The target is a Roadblock/LAMTOR2 domain-containing protein from Archaea: MTDLWGQLEAVIEELSRVSDIQAAAVVRRDGLVITHTLPDGVDPKIVAAMTAAIVGTSEMATVQLSQGRFNRALVESDEGKLISTGAGEEALLVALLYKDANLGLVLMAMERAARQVDEILRRGTGR

The starting design is a 64-residue minibinder: NSITLTFEFLEVYIDDDGNLIIIFAVRFRDKNGKLFRITVKIIIYYDDDGDDDRVDITYEMEEL

Modelled complex:
């Protein structure tokens, strides 16, 4: 069996080949990075910590506002977008997008990748 | 459904032990007009060997 890390790397590498996606990562909800395709100028520890913090903050807000279950967070800036979604109970999937990205196609690709990540982590931990 | 969060501030610095500290707050308003703030503190630990895999994230929510 290919090791857990290698399987996650394959998922992220495939996701990163989507033309609207600049880079992607699998991160733990406690802020640690698992694997990524981030460019050399981007510190993966910072991306993972910020992603976990953004999602955690968003989850607290959705609870306070009685908006049901958290689905995803979107951060928009002048030069791009960041989307994060859950990937099982222990992990998050995050993608950095170009500013002109087609969100519909990206969201579909991320949903598939998040399910793959969830499945891989469940097998690796005996769940 | 979507929620808009307003960032209030950002502090970024290196502490005496060489750890990266990031502090920010977000603000949002509920349907009754009540204002809430969530303050987030992130500590990223960098070890001497560069393999320290530790991050602490703490959240505090308060009604304003």

The site is a largely helical face of the target, running from K45 to L65 and bordered by G31, L32, D43 and Q67. Its middle is made of small residues (A49, A52, A53, G56 and T57), with larger nonpolar ones such as I46, M50, M60 and L65 around them. The binder lays three strands across this face, and its loops reach the edges. All structures and effects described here come from modelling, and none has been checked by experiment.

Each variant is compared with the parent, the best design so far. Edits always refer to binder residues.

V12K puts a charge on binder strand 1, where V12 has no lasting contact with the target. True or false: this variant is predicted to outperform the parent in binding?

Result: False, the two are predicted to tie. The lysine also stays clear of the target, which probably explains the lack of effect. The starting design remains the parent.

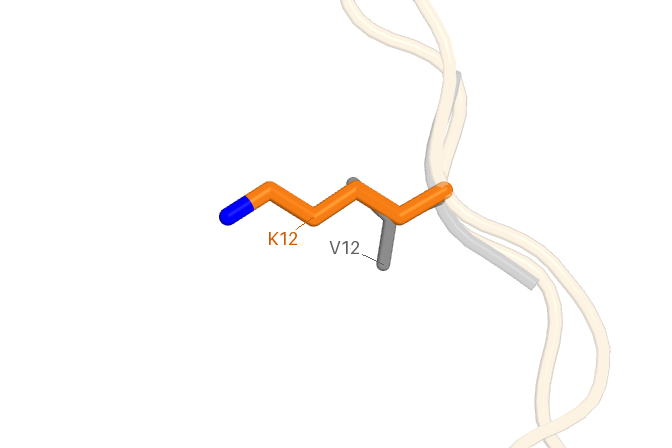
V12K is shown with the old side chain in gray and the new one in orange; target residues, blue in other close-ups, are too distant to be drawn. Only one of the repeated predictions is pictured each time, with dashes for its possible hydrogen bonds; the text counts only contacts that most of the models share.

Y59D+M61L alters strand 4. Binder Y59 hydrogen-bonds to the backbone of target A52 and lies against A53, G56 and M60, while binder M61 meets target M60 and Q64. How does the pair change predicted affinity?

Result: It probably leaves it unchanged. The aspartate keeps only target M60, and the leucine just grazes M60 and Q64. Binder L5 gains a contact with target S58, which may compensate, or this end of the strand may contribute little.

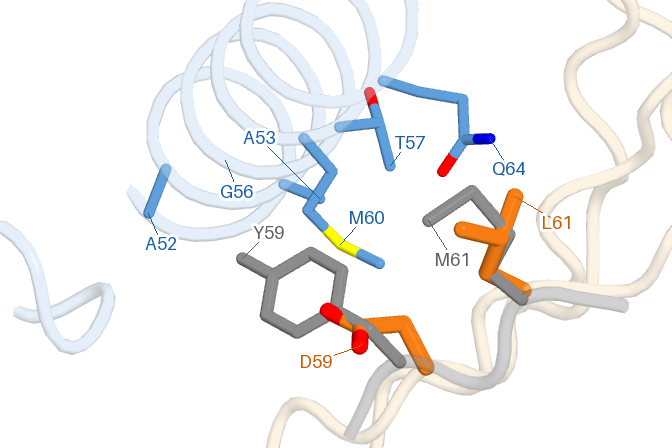
Y59D+M61L is shown with target A52, A53, G56, T57, M60 and Q64.

I57T replaces a strand 4 isoleucine that rests on target A52 and A53. If this were the only difference from the parent, would modelled binding remain the same?

Result: Yes, about the same. The smaller, more polar threonine only skims target A53, and binder V55 loses target L32. New contacts elsewhere, including a hydrogen bond from binder N1 to target Q67, may offset this.

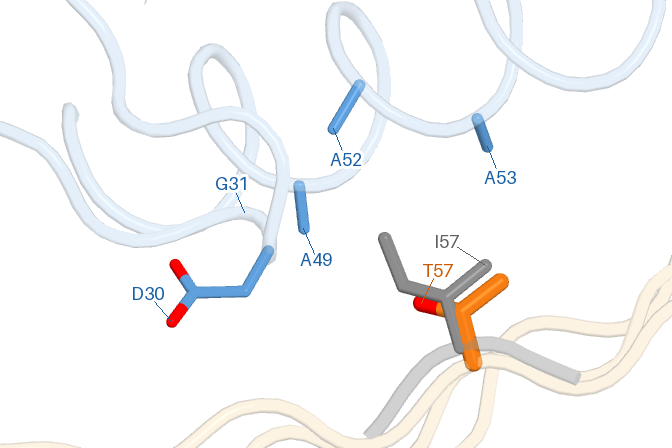
I57T appears beside target D30, G31, A49, A52 and A53.

R54E reverses the charge of a strand 4 residue that only brushes target L32. How does this alter the computed interaction between binder and target?

Result: The interaction is essentially unaltered. The glutamate has the same faint contact, suggesting that charge matters little here.

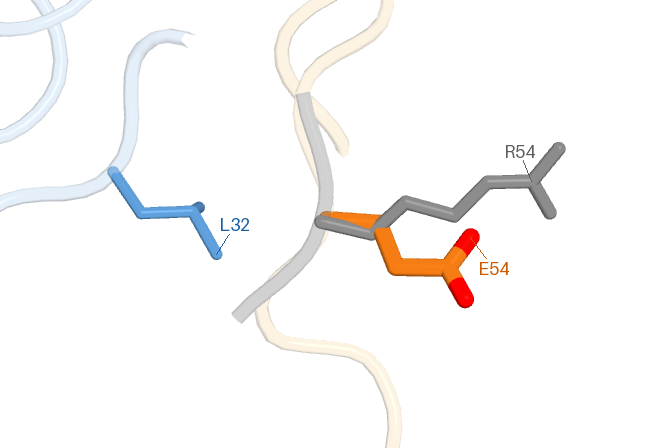
R54E is shown next to target L32.

F24W enlarges a strand 2 ring that sits on target A53. Is it tolerated without loss of predicted affinity?

Result: Yes, with predicted affinity about unchanged. The tryptophan covers target M50 and I54 as well as A53, while binder V26 loses its contact with target T57. There seems to be room for a larger ring, but the extra coverage brings no clear benefit, and the edit is not kept.

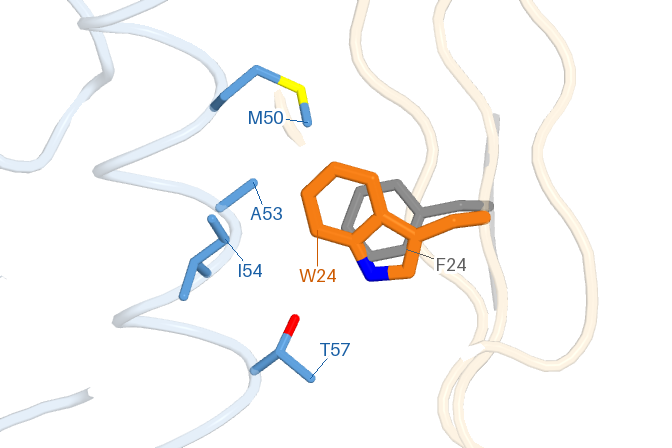
F24W is drawn with target M50, A53, I54 and T57.

F28Y+F36L changes two phenylalanines. Binder F28, on strand 2, touches target A61, Q64 and L65, and binder F36, on strand 3, leans on target Q64. Weaker or stronger in the prediction: the binder with both edits?

Result: Weaker. The tyrosine keeps target A61 and L65 but loses Q64, which the leucine hardly reaches. Binder Y59 also trades target A53 for T57. Poorer cover of Q64 is a plausible cause, though this variant cannot show which edit is responsible.

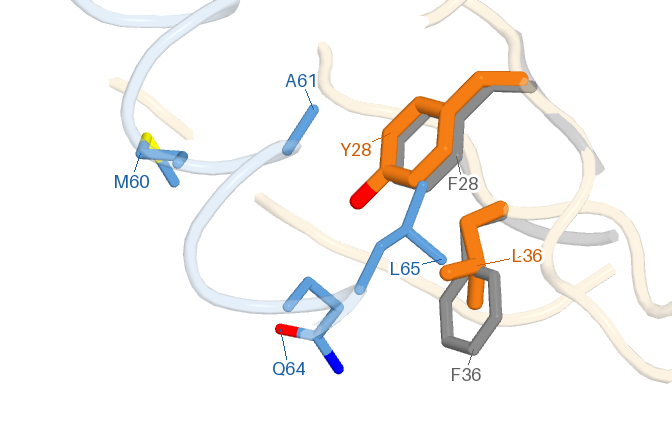
F28Y+F36L is shown with target M60, A61, Q64 and L65.

F28I+D53E removes the ring that meets target A61, Q64 and L65, and lengthens a loop aspartate lying against target L32. True or false: this variant is expected to bind better than the parent?

Result: False, the expectation is a tie. The isoleucine holds target A61 and Q64 but not L65, and the glutamate moves to target K45. An aliphatic side chain may be enough at binder position 28, unless the two edits offset each other.

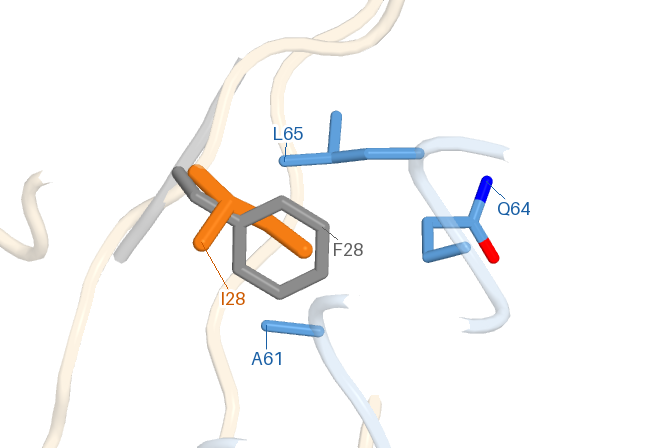
F28I appears with target A61, Q64 and L65.

V40S places a hydroxyl on strand 3, where the valine makes only glancing contact with target A53 and T57. How does it change predicted affinity?

Result: It probably raises it. The serine hydrogen-bonds to target T57, and binder F24, I38 and Y59 gain contacts with target I54, A61 and T57 respectively, although binder I44 loses target K45. A small polar residue may suit the threonine opposite while letting the sheet settle closer to the helix. V40S is carried forward in the new parent.

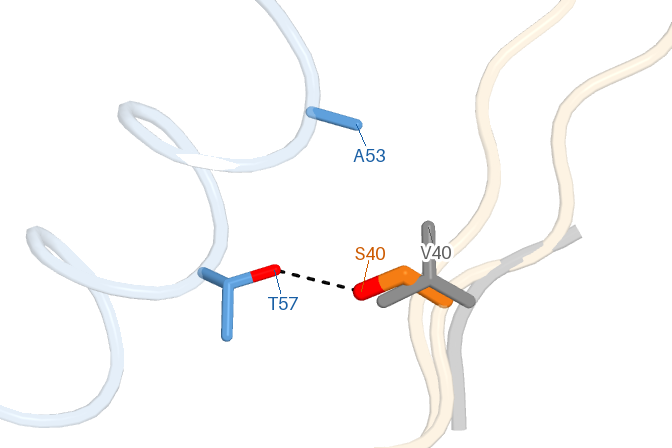
V40S is shown with target A53 and T57.

I3M changes a residue in the binder's N-terminal loop that nestles among target T62, L65 and Q67. If this were the only difference from the parent, would computed binding remain the same?

Result: No, it is predicted to decrease. The methionine touches target A61 and T62 but gives up L65 and Q67. Branched isoleucine probably fits this spot better than a long, flexible chain does.

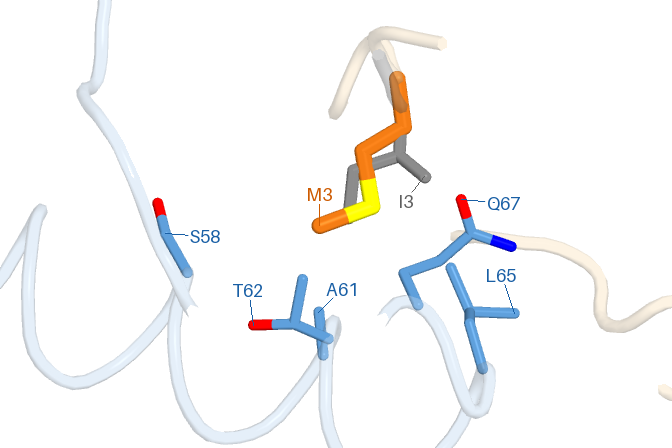
I3M is drawn among target S58, A61, T62, L65 and Q67.

F28Y, now alone, adds a hydroxyl to the ring lying on target A61, Q64 and L65. What does it do to the modelled interaction?

Result: It leaves it much as it was. The tyrosine keeps all three contacts and adds a hydrogen bond to target Q64, without clear gain. This points to F36L, or the combination, as the trouble in F28Y+F36L, although that variant had a different parent.

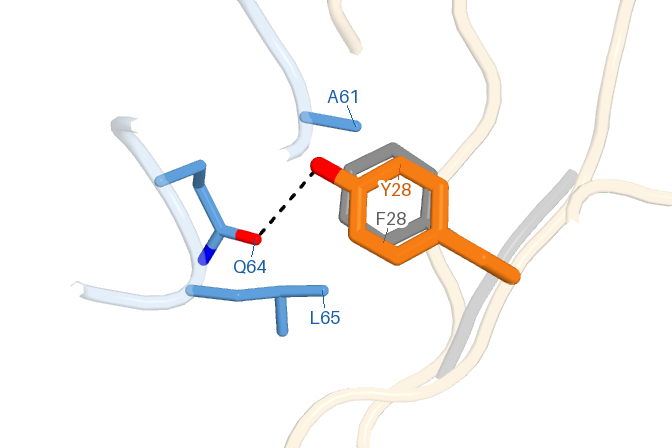
F28Y is shown beside target A61, Q64 and L65.

F7L trims a strand 1 residue that has no persistent contact with the target. Is it tolerated without loss of computed affinity?

Result: Yes, computed affinity stays about level. The leucine does not engage the target either, so the position appears peripheral to binding.

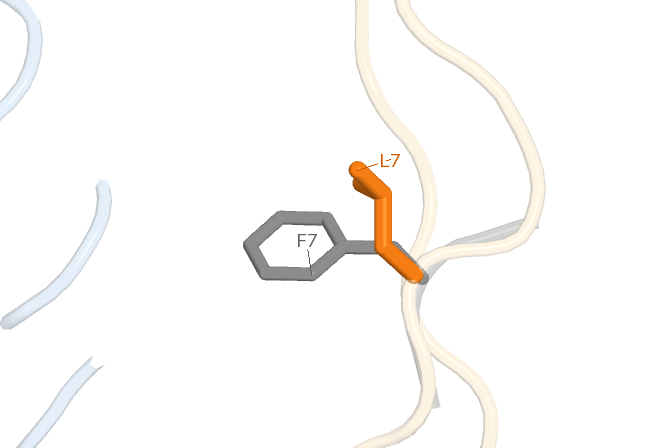
F7L is shown with no target residue near enough to draw.

V26L adds a carbon to the strand 2 side chain that presses on target T57. Weaker or stronger in the model: the binder with V26L?

Result: Weaker. The leucine still meets target T57, so the contacts do not explain the loss. Valine's compact shape and preference for strands may play a part.

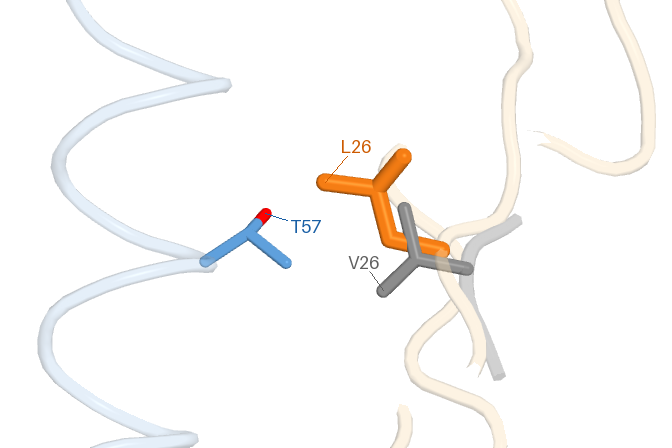
V26L appears next to target T57.

S2T+I3M edits two neighbors in the N-terminal loop. Binder S2 has no regular partner on the target, while binder I3 touches target T62, L65 and Q67. True or false: this variant is predicted to bind better than the parent?

Result: False, it is predicted to underperform. The threonine stays off the target, and the methionine reaches target A61, T62 and L65. Both variants with I3M lose target Q67 and fare worse, which suggests that the isoleucine's particular fit matters.

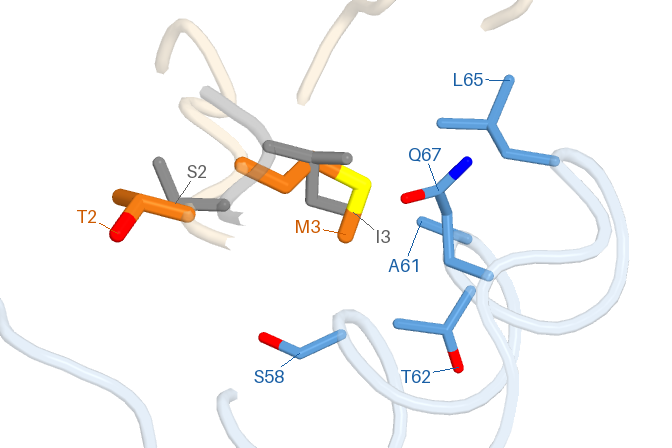
S2T+I3M is shown with target S58, A61, T62, L65 and Q67.

Y59R replaces the strand 4 tyrosine, which in this parent spans target A53, G56, T57 and M60. How does it change expected affinity?

Result: It probably makes little difference. The arginine retains only target G56 and M60. Together with the earlier aspartate variant, this suggests that the ring is dispensable despite its broad contact.

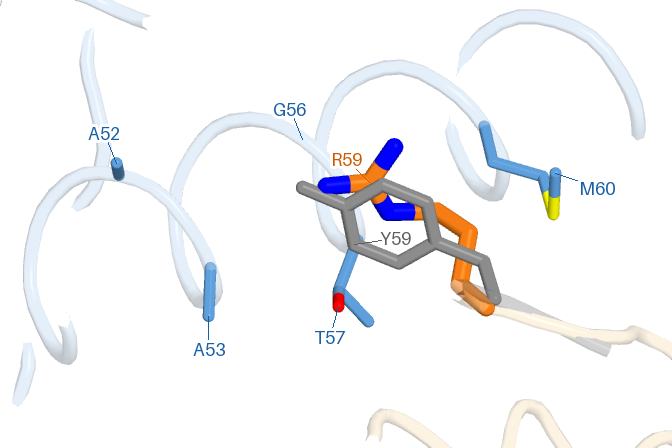
Y59R is drawn with target A52, A53, G56, T57 and M60.

R29K+I38K introduces two lysines. Binder R29, on strand 2, just grazes target L65, and binder I38, on strand 3, sits against target T57, M60 and A61. If these were the only differences from the parent, would predicted binding remain the same?

Result: No, it is predicted to fall sharply. Binder K29 still grazes target L65, but binder K38 keeps only target M60. The hydrogen bond from binder S40 disappears, and binder L5 and F24 lose target A61 and I54, although binder F7 and F9 gain contacts. The likely cause is a charge forced into a mostly nonpolar patch, where it has little access to water.

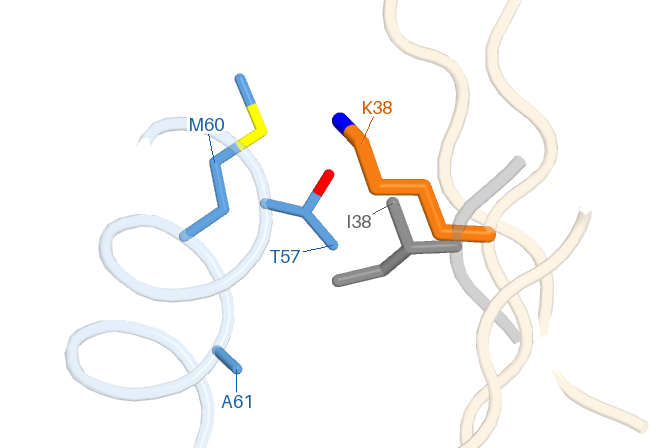
I38K is shown with target T57, M60 and A61.

R54K keeps the positive charge on the strand 4 residue that lightly touches target L32. How does it alter the predicted interaction?

Result: The interaction stays about the same. The lysine is just as loosely engaged with target L32. Arginine, glutamate and lysine all seem acceptable at this fringe position.

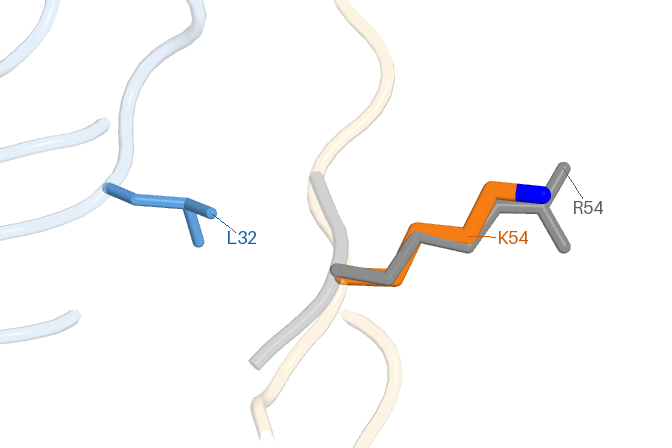
R54K appears beside target L32.

R29K, on its own, replaces the strand 2 arginine that skims target L65. Is it tolerated without loss of modelled affinity?

Result: Yes, with modelled affinity about unchanged. The lysine keeps the same marginal contact. Since this edit is harmless on the same parent, I38K is very likely behind the large loss in R29K+I38K.

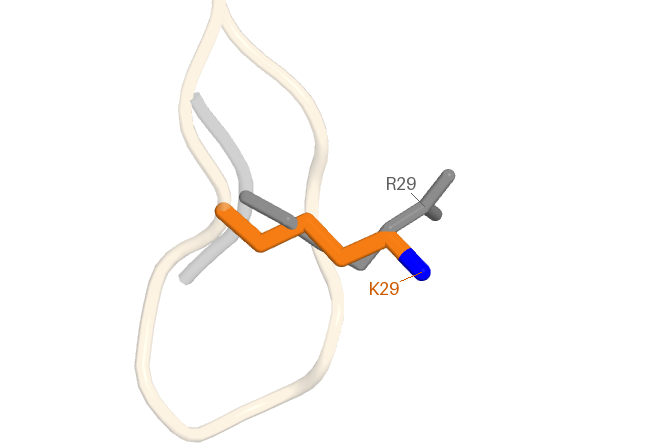
R29K is shown with no target residue within drawing range.

R27Y+R54K replaces two arginines. Binder R27, on strand 2, makes no sustained target contact, and binder R54 brushes target L32. Weaker or stronger in the prediction: the binder with this pair?

Result: Neither. The tyrosine stays off the target and the lysine still brushes L32. Binder F9, F24 and I44 pick up target M50, T57 and K45 respectively, while binder S40 loses its hydrogen bond. Either the added packing compensates, or that bond is only part of the serine's benefit.

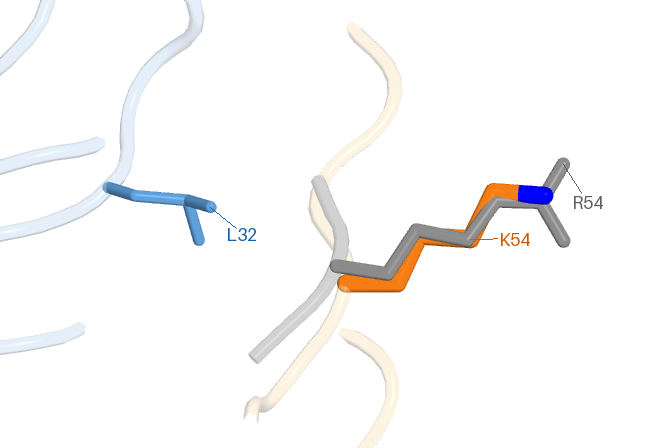
R54K is drawn with target L32.

V12K+R29E adds a positive charge on strand 1, where the valine has no stable target contact, and reverses the charge of the strand 2 arginine that grazes target L65. True or false: this variant is predicted to outperform the parent in binding?

Result: True, it is predicted to outperform it, and both edits are kept. The lysine only just reaches target I46 and the glutamate still grazes target L65, so direct contacts do not account for the gain. Longer-range electrostatics may contribute. V12K alone made no clear difference to the starting design, which hints at R29E or the combination, but R29E was never tried alone.

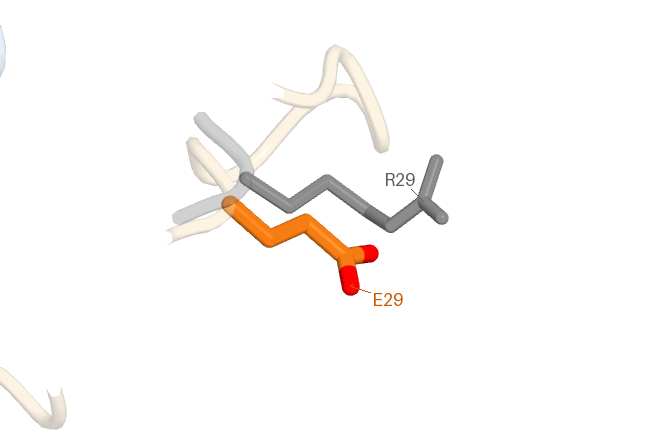
R29E is shown with no target residue close enough to include.

The best design overall is V12K+R29E+V40S, which has a confidently modelled interface and is predicted to bind far better than the starting design: NSITLTFEFLEKYIDDDGNLIIIFAVRFEDKNGKLFRITSKIIIYYDDDGDDDRVDITYEMEEL

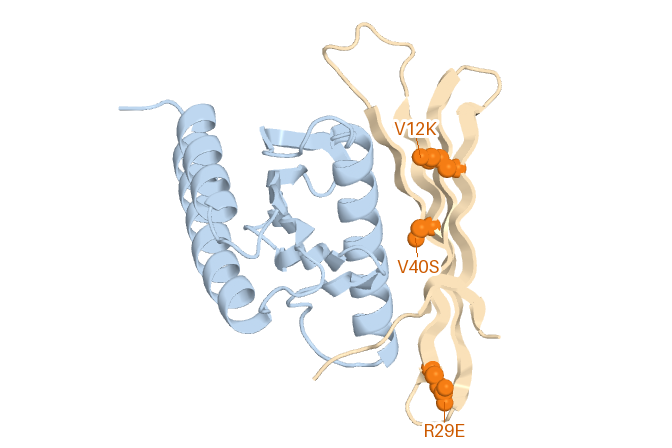
The final complex has the target in pale blue and the binder in pale orange, with the side chains changed by V12K+R29E+V40S as orange spheres.

For this target, the predictions favor a mostly nonpolar sheet fitted closely to the helical face. Binder L20, I22, F24, I42 and I44 cover target I46, A49, M50, A53 and I54, though of these only F24 was varied. Around target T57, they favor a small polar serine at binder position 40, a compact valine at 26 and a hydrophobic isoleucine at 38. Toward target Q64, L65 and Q67, they favor branched isoleucine at binder position 3, a sizeable hydrophobic or aromatic residue at 28, and probably phenylalanine at 36. Outside the main contact area, binder K12 and E29 are favored as a pair.

The predictions argue most strongly against lysine at binder position 38, and also against methionine at 3, leucine at 26 and F28Y+F36L. Binder positions 54, 57, 59 and 61 accept the replacements tried without improving. Extra contact alone, whether from a larger ring at 24 or a new hydrogen bond at 28, is not enough to raise predicted affinity.